# Editing a minibinder against ribosomal silencing factor RsfS

The target is ribosomal silencing factor RsfS from Alphaproteobacteria.

Target sequence: MSVKNKTSSTRGAFLKVICKVLDDNKAIDVTVIDLVDKTSFSDHMIVASGTSQRHLLALGDYVQKTAHKLGHTYVRIEGKENGADWILVDLGNLIVHLFRPETRQLYDLENMWSTPLLVARRG

Starting binder: MTKEERYEAARAEFRAAAREVARLAKTDPRRDEAIEEFYERYHRLLQARAERDGFKKVPSYEQVVRLFEYILERLQ

All structures here are computed, so every effect on binding is a prediction rather than a measurement.

## Round 1: R19K, R49L, I71Y and L75Q

Q: How does this variant compare in predicted affinity with the reference, our best design so far and for now the starting binder?

A: It falls short. In the reference, Arg19 in helix 1 rests on the target's Pro116, Arg49 in helix 2 forms a salt bridge with target Asp108, and Ile71 and Leu75 in helix 3 lie against target Phe41. The variant has no reliable pose. Losing the salt bridge and making Leu75 polar could both hurt, but neither is tested alone.

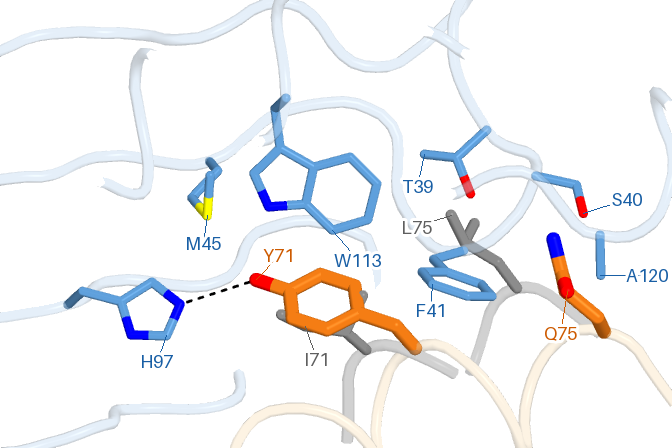
I71Y and L75Q near target Phe41, Met45 and Trp113, with old side chains gray, new ones orange and target residues blue. Dashes in these pictures mark polar contacts in a single prediction; the text goes by what most predictions agree on, which may be fewer bonds.

## Round 2: R74L

Q: Is R74L predicted to be affinity-enhancing, affinity-reducing or neutral?

A: Affinity-reducing. Arg74 in helix 3 pairs with the target's Asp90 and hydrogen-bonds to the backbone of target Gly92. Leucine can do neither, which probably explains the loss, although the variant's placement is uncertain.

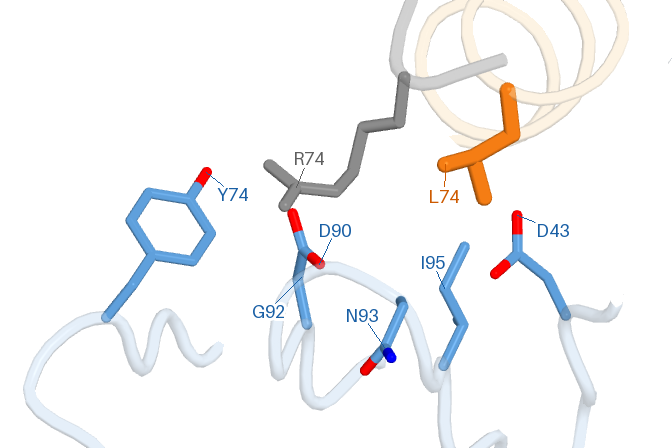
R74L with target Asp90, Gly92 and Ile95.

## Round 3: Y7N

Q: In the model, does Y7N tighten or loosen the complex?

A: Neither; predicted binding is about the same. Tyr7 in helix 1 has no steady target contact to lose. The asparagine variant cannot be positioned with confidence, and the reference stays.

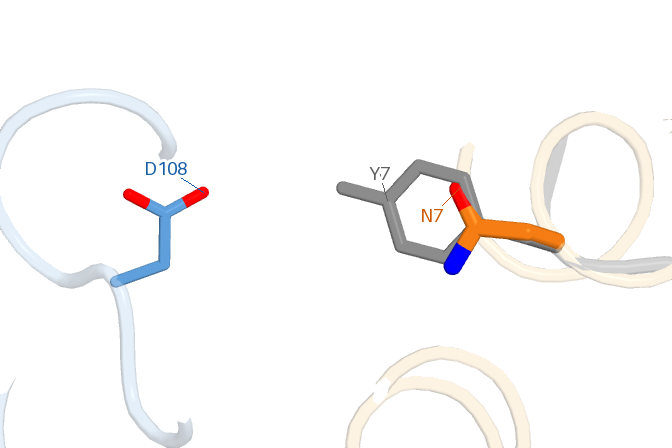
Y7N laid onto the reference pose, with target Asp108.

## Round 4: L46I, F68L and I71T

Q: Are these edits worth making?

A: Probably, yes; a gain in binding is predicted. Ile46 in helix 2 keeps leucine's contacts with target Leu106 and Tyr107. In helix 3, Leu68 still meets target Met112, while Thr71 gives up target Phe41 and only grazes Leu88 and His97.

Elsewhere, the binder's Arg66 gains a salt bridge to target Glu81 and its Val64 reaches target Tyr107, while its Lys57 loses target Asp85. The benefit may come from this resettling, with no single edit to credit. All three enter the new reference.

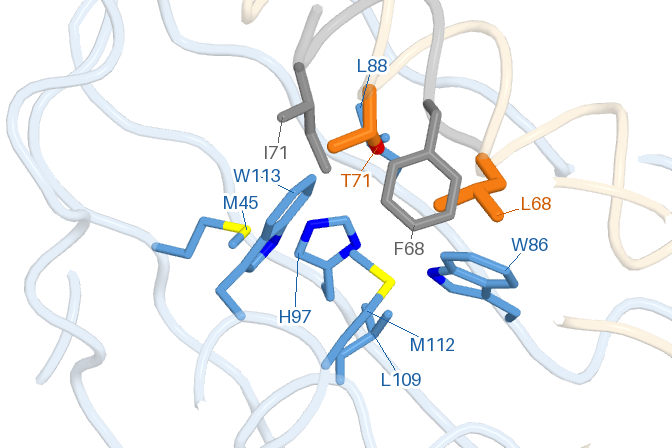
I71T and F68L with target Leu88, His97 and Met112.

## Round 5: Q63M

Q: How does Q63M compare with the reference in predicted affinity?

A: It falls short. Gln63 in helix 3 only brushes the target's Tyr107, whereas methionine lies against target Trp86. Methionine usually suits an aromatic neighbor, so the contacts do not explain the drop. The reference keeps glutamine.

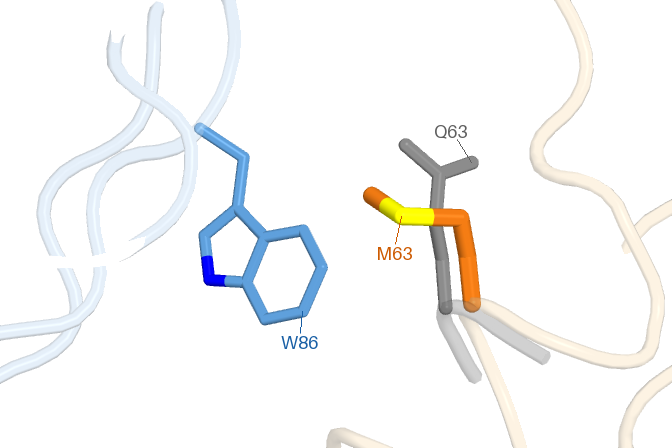
Q63M beside target Trp86, with the old binder laid onto the new pose.

## Round 6: R15K, R19K, I46F and P59V

Q: How should we classify this set's predicted effect on affinity?

A: Strongly affinity-reducing, with no dependable pose. In the reference, Arg15 and Arg19 of helix 1 sit near the target's Pro116. Ile46 covers target Leu106 and Tyr107, and the binder's loop residue Pro59 also meets Tyr107. A bulky ring at 46 could crowd that patch, and removing proline could relax the loop, but these remain untested guesses.

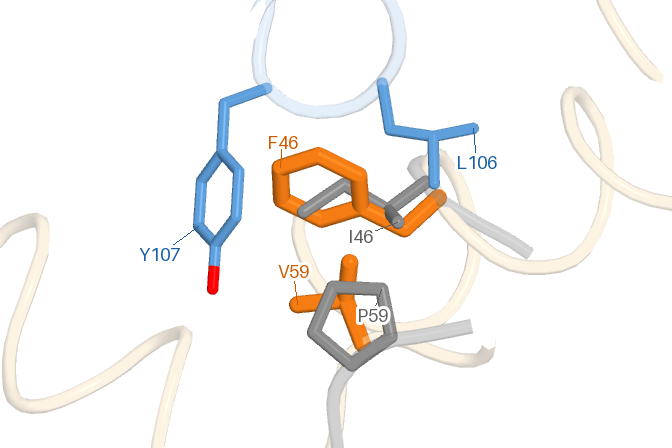
I46F and P59V laid onto the reference pose, with target Leu106 and Tyr107.

## Round 7: K57I, R66M and R74E

Q: Do these edits tighten or loosen the modeled complex?

A: They loosen it greatly, leaving its arrangement unresolved. Lys57 in the binder's loop hardly reaches target Leu106, but Arg66 and Arg74 form salt bridges with target Glu81 and Asp90. Methionine removes one positive charge, and glutamate reverses the other. Repulsion from Asp90 is a plausible contributor, consistent with R74L.

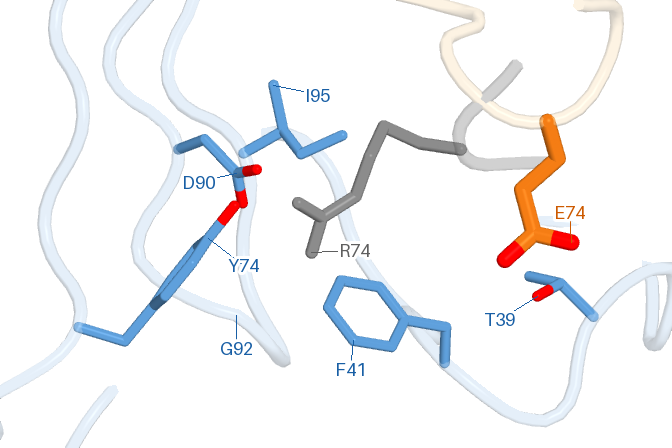
R74E laid onto the reference pose, with target Phe41, Tyr74 and Asp90.

## Round 8: K57Q

Q: Is K57Q worth a try?

A: Not for binding; little change is expected. Glutamine skims the target's Leu106 just as lysine does, and the binder's Arg19 slips off target Pro116. The charge at 57 seems dispensable here. The reference is unchanged.

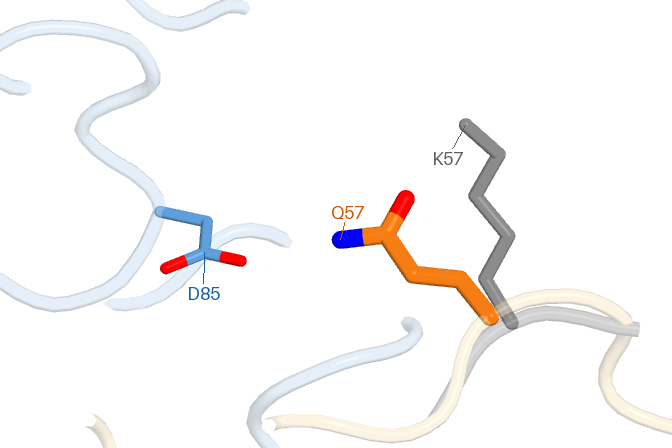
K57Q near target Asp85.

## Round 9: R11L, L68F and Y70R

Q: Where does this variant stand against the reference in predicted affinity?

A: Below it. Position 11 in helix 1 makes no steady contact either way. Phe68 extends beyond target Met112 to Leu109 and Trp113. In helix 3, Tyr70 lies across target Arg76, Glu78, Leu88 and Asp90; arginine instead forms salt bridges with both acids, but abandons Leu88 and sits near the like-charged Arg76.

The pose shifts, and the binder's Tyr42 and Val64 stop pressing on target Tyr107. Repulsion and lost packing may outweigh the new contacts.

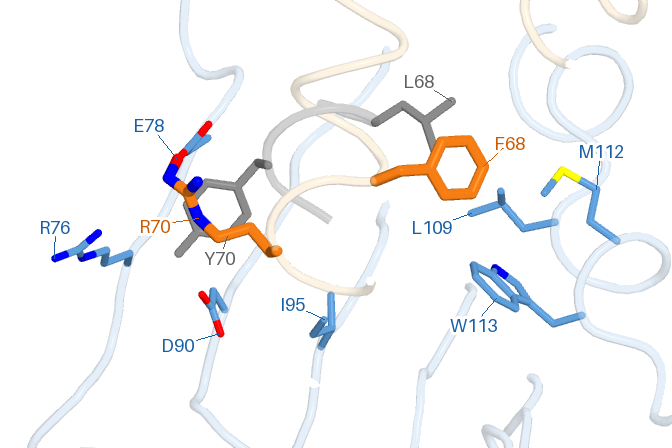
Y70R and L68F with target Arg76, Glu78, Asp90 and Met112.

## Round 10: Y42I, K57I and R74S

Q: Does the prediction make this set affinity-enhancing, affinity-reducing or neutral?

A: Sharply affinity-reducing, and no trustworthy pose emerges. Tyr42 in helix 2 hydrogen-bonds to the backbone of target Tyr107 and leans on Tyr107 and Met112. Isoleucine lacks its hydroxyl and reach, while serine cannot replace Arg74's salt bridge to target Asp90. These look costlier than losing Lys57's faint contact, though the effects are not separated.

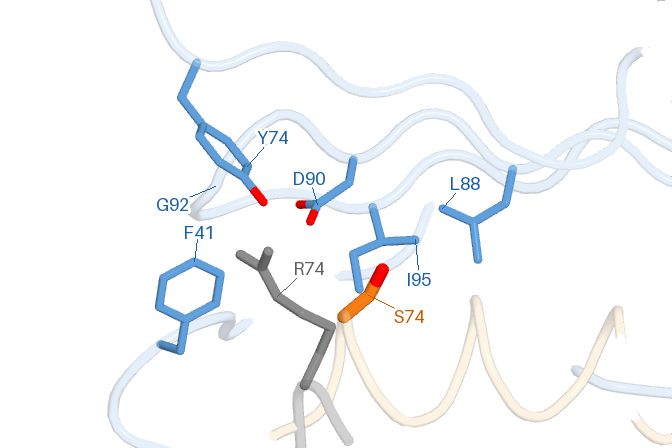
R74S laid onto the reference pose, with target Phe41, Asp90 and Gly92.

## Round 11: Q63M, L67F, Y70F and T71F

Q: Do these helix 3 edits tighten or loosen the modeled complex?

A: They tighten it. Met63 again meets the target's Trp86. Leu67 touches target Glu78 and Trp86, whereas Phe67 spans Trp86, Tyr107, Leu109 and Met112. Phe70 gives up tyrosine's hydrogen bond to target Asp90 and settles against Phe41, Leu88 and Ile95. Where threonine scarcely made contact, Phe71 reaches target Phe41, Met45, Leu109 and Trp113.

The rings plausibly fill a broad hydrophobic surface together, even as the binder's Leu68 loses target Met112. All four edits join the reference. Since Q63M alone is unfavorable, it may depend on its neighbors or simply ride along.

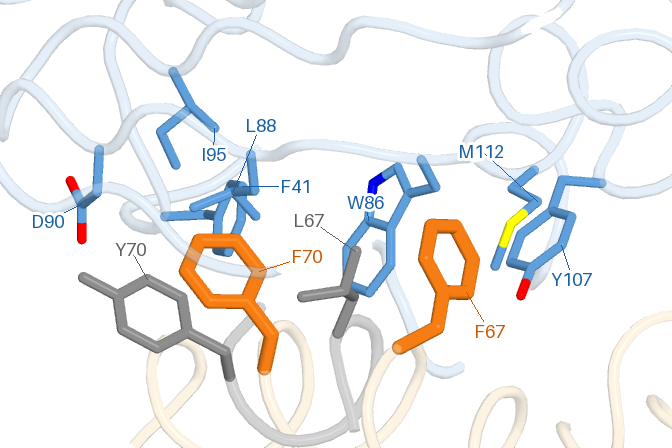
Y70F and L67F with target Phe41, Trp86, Leu88 and Tyr107.

## Round 12: R19E

Q: Is there anything to gain from R19E?

A: Not in predicted binding, which hardly moves. Arg19 now only grazes the target's Pro116, and glutamate makes no steady contact. This edge position apparently tolerates either charge. The reference keeps arginine.

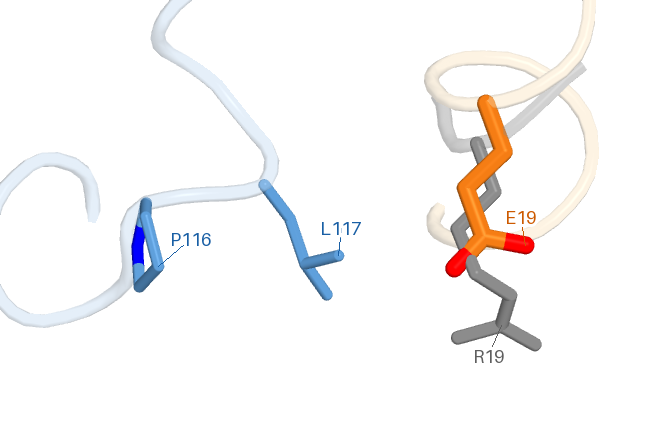
R19E near target Pro116 and Leu117.

## Round 13: F55I

Q: How does F55I measure up to the reference in predicted affinity?

A: It outperforms it. At this binder loop position, both side chains contact target Glu102, Gln105 and Leu106. With isoleucine, the binder's Ala50 reaches target Leu106 and its Lys57 regains the salt bridge to target Asp85, though its Leu75 leaves target Ala120. The smaller side chain may let this region sit closer. F55I is carried forward.

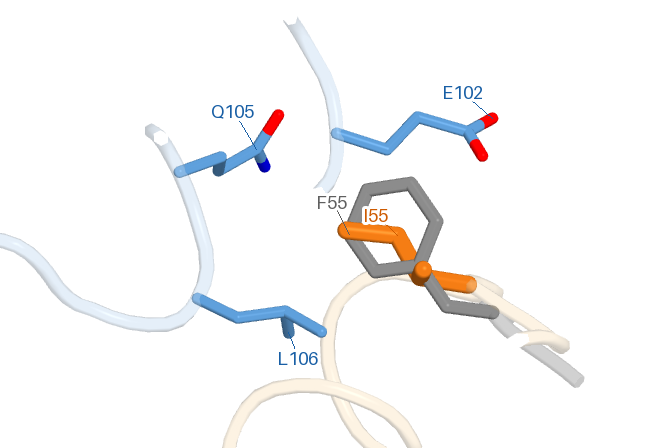
F55I with target Glu102, Gln105 and Leu106.

## Round 14: Y7V

Q: In which class of predicted effect does Y7V belong?

A: Affinity-enhancing. Neither tyrosine nor valine at this helix 1 site holds a target contact, though the binder's Ile46 regains target Tyr107. Any benefit is presumably indirect, and the contacts do not explain why valine helps when asparagine, in an earlier reference, does not. Y7V enters the reference.

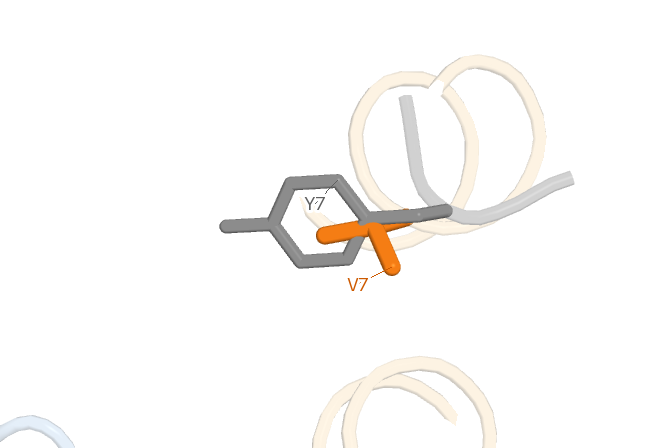
Y7V, with no target residue close enough to be drawn.

## Round 15: V64M

Q: Does V64M make the modeled complex tighter or looser?

A: Looser. Valine and methionine at this helix 3 position both make only glancing contact with target Tyr107, and the binder's Ala50 loses target Leu106. The longer side chain may disturb the fit without adding useful packing. Valine stays.

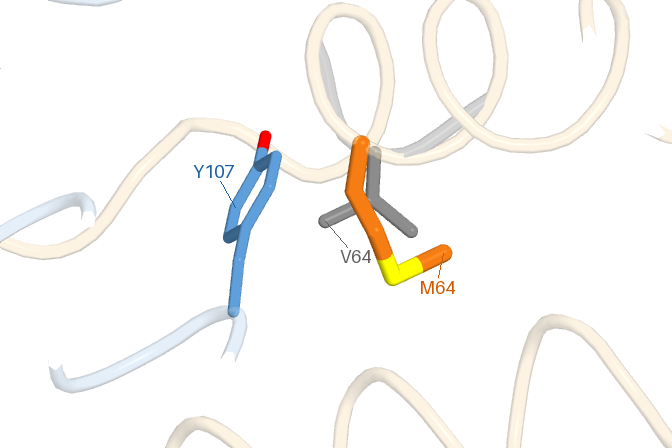
V64M beside target Tyr107.

## Round 16: R11K, K57I, M63E and F67Y

Q: Would these edits be worthwhile?

A: Probably not; binding is predicted to fall steeply. Lys11 loses the hydrogen bond that Arg11 now makes to target Ser114. Ile57, like lysine, stays at the fringe. Glu63 gives up methionine's packing on target Trp86. Tyr67 keeps target Trp86 and Tyr107, reaching Leu88 and Leu109 but losing Met112.

Elsewhere, the binder's Arg15, Ala50 and Phe71 lose contacts with target Ser114, Leu106 and Leu118, respectively. Adding a charge and a hydroxyl to a hydrophobic patch may be costly, although no edit is isolated.

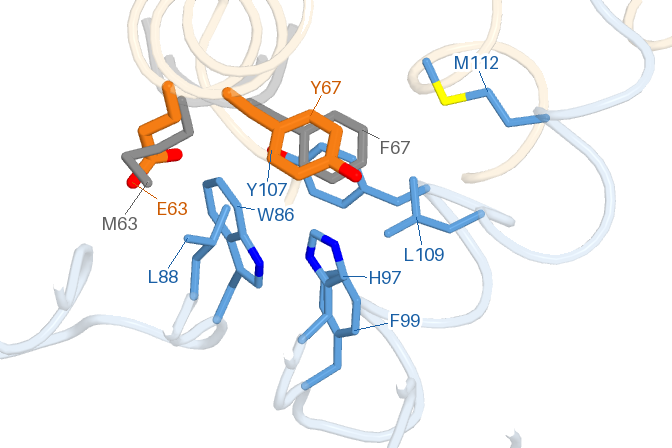
F67Y and M63E with target Trp86, Leu88, Tyr107 and Met112.

## The final design

The best design is the reference from round 14, which has a confidently modeled interface and is predicted to bind far better than the start. It carries Y7V, L46I, F55I, Q63M, L67F, F68L, Y70F and I71F.

Final sequence: MTKEERVEAARAEFRAAAREVARLAKTDPRRDEAIEEFYERYHRLIQARAERDGIKKVPSYEMVVRFLEFFLERLQ

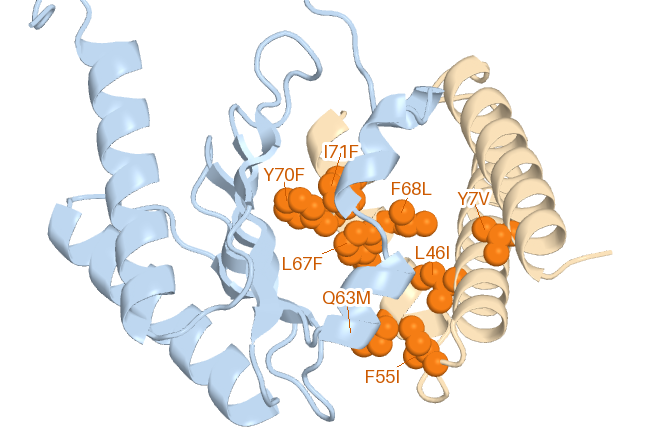
The whole final complex, with the target pale blue, the binder pale orange and side chains that differ from the start as orange spheres.

## What RsfS wants from a binder

The predictions favor a hydrophobic face on helix 3. Phenylalanines at binder positions 67, 70 and 71, supported only as a group alongside Met63, cover the target surface around Phe41, Trp86, Leu88 and Met112. At the target's Leu106 and Tyr107, the favored binder residues are compact Ile46 and Ile55, together with Pro59 and a Tyr42 that hydrogen-bonds to the target backbone.

Around these patches, binder arginines meet target acids: Arg49 with Asp108, Arg66 with Glu78 and Glu81, and Arg74 with Asp90. The case for Arg74 is strongest, since every variant replacing it is predicted to bind less well. The binder's Arg11 and Arg15 add hydrogen bonds to target Ser114, while its Val7 seems to help indirectly.

Binder position 19 tolerates glutamate, and 57 tolerates glutamine. The predictions argue against removing Arg74 or lengthening Val64 to methionine and, less directly, against arginine at 70 or added polarity at 63 and 67.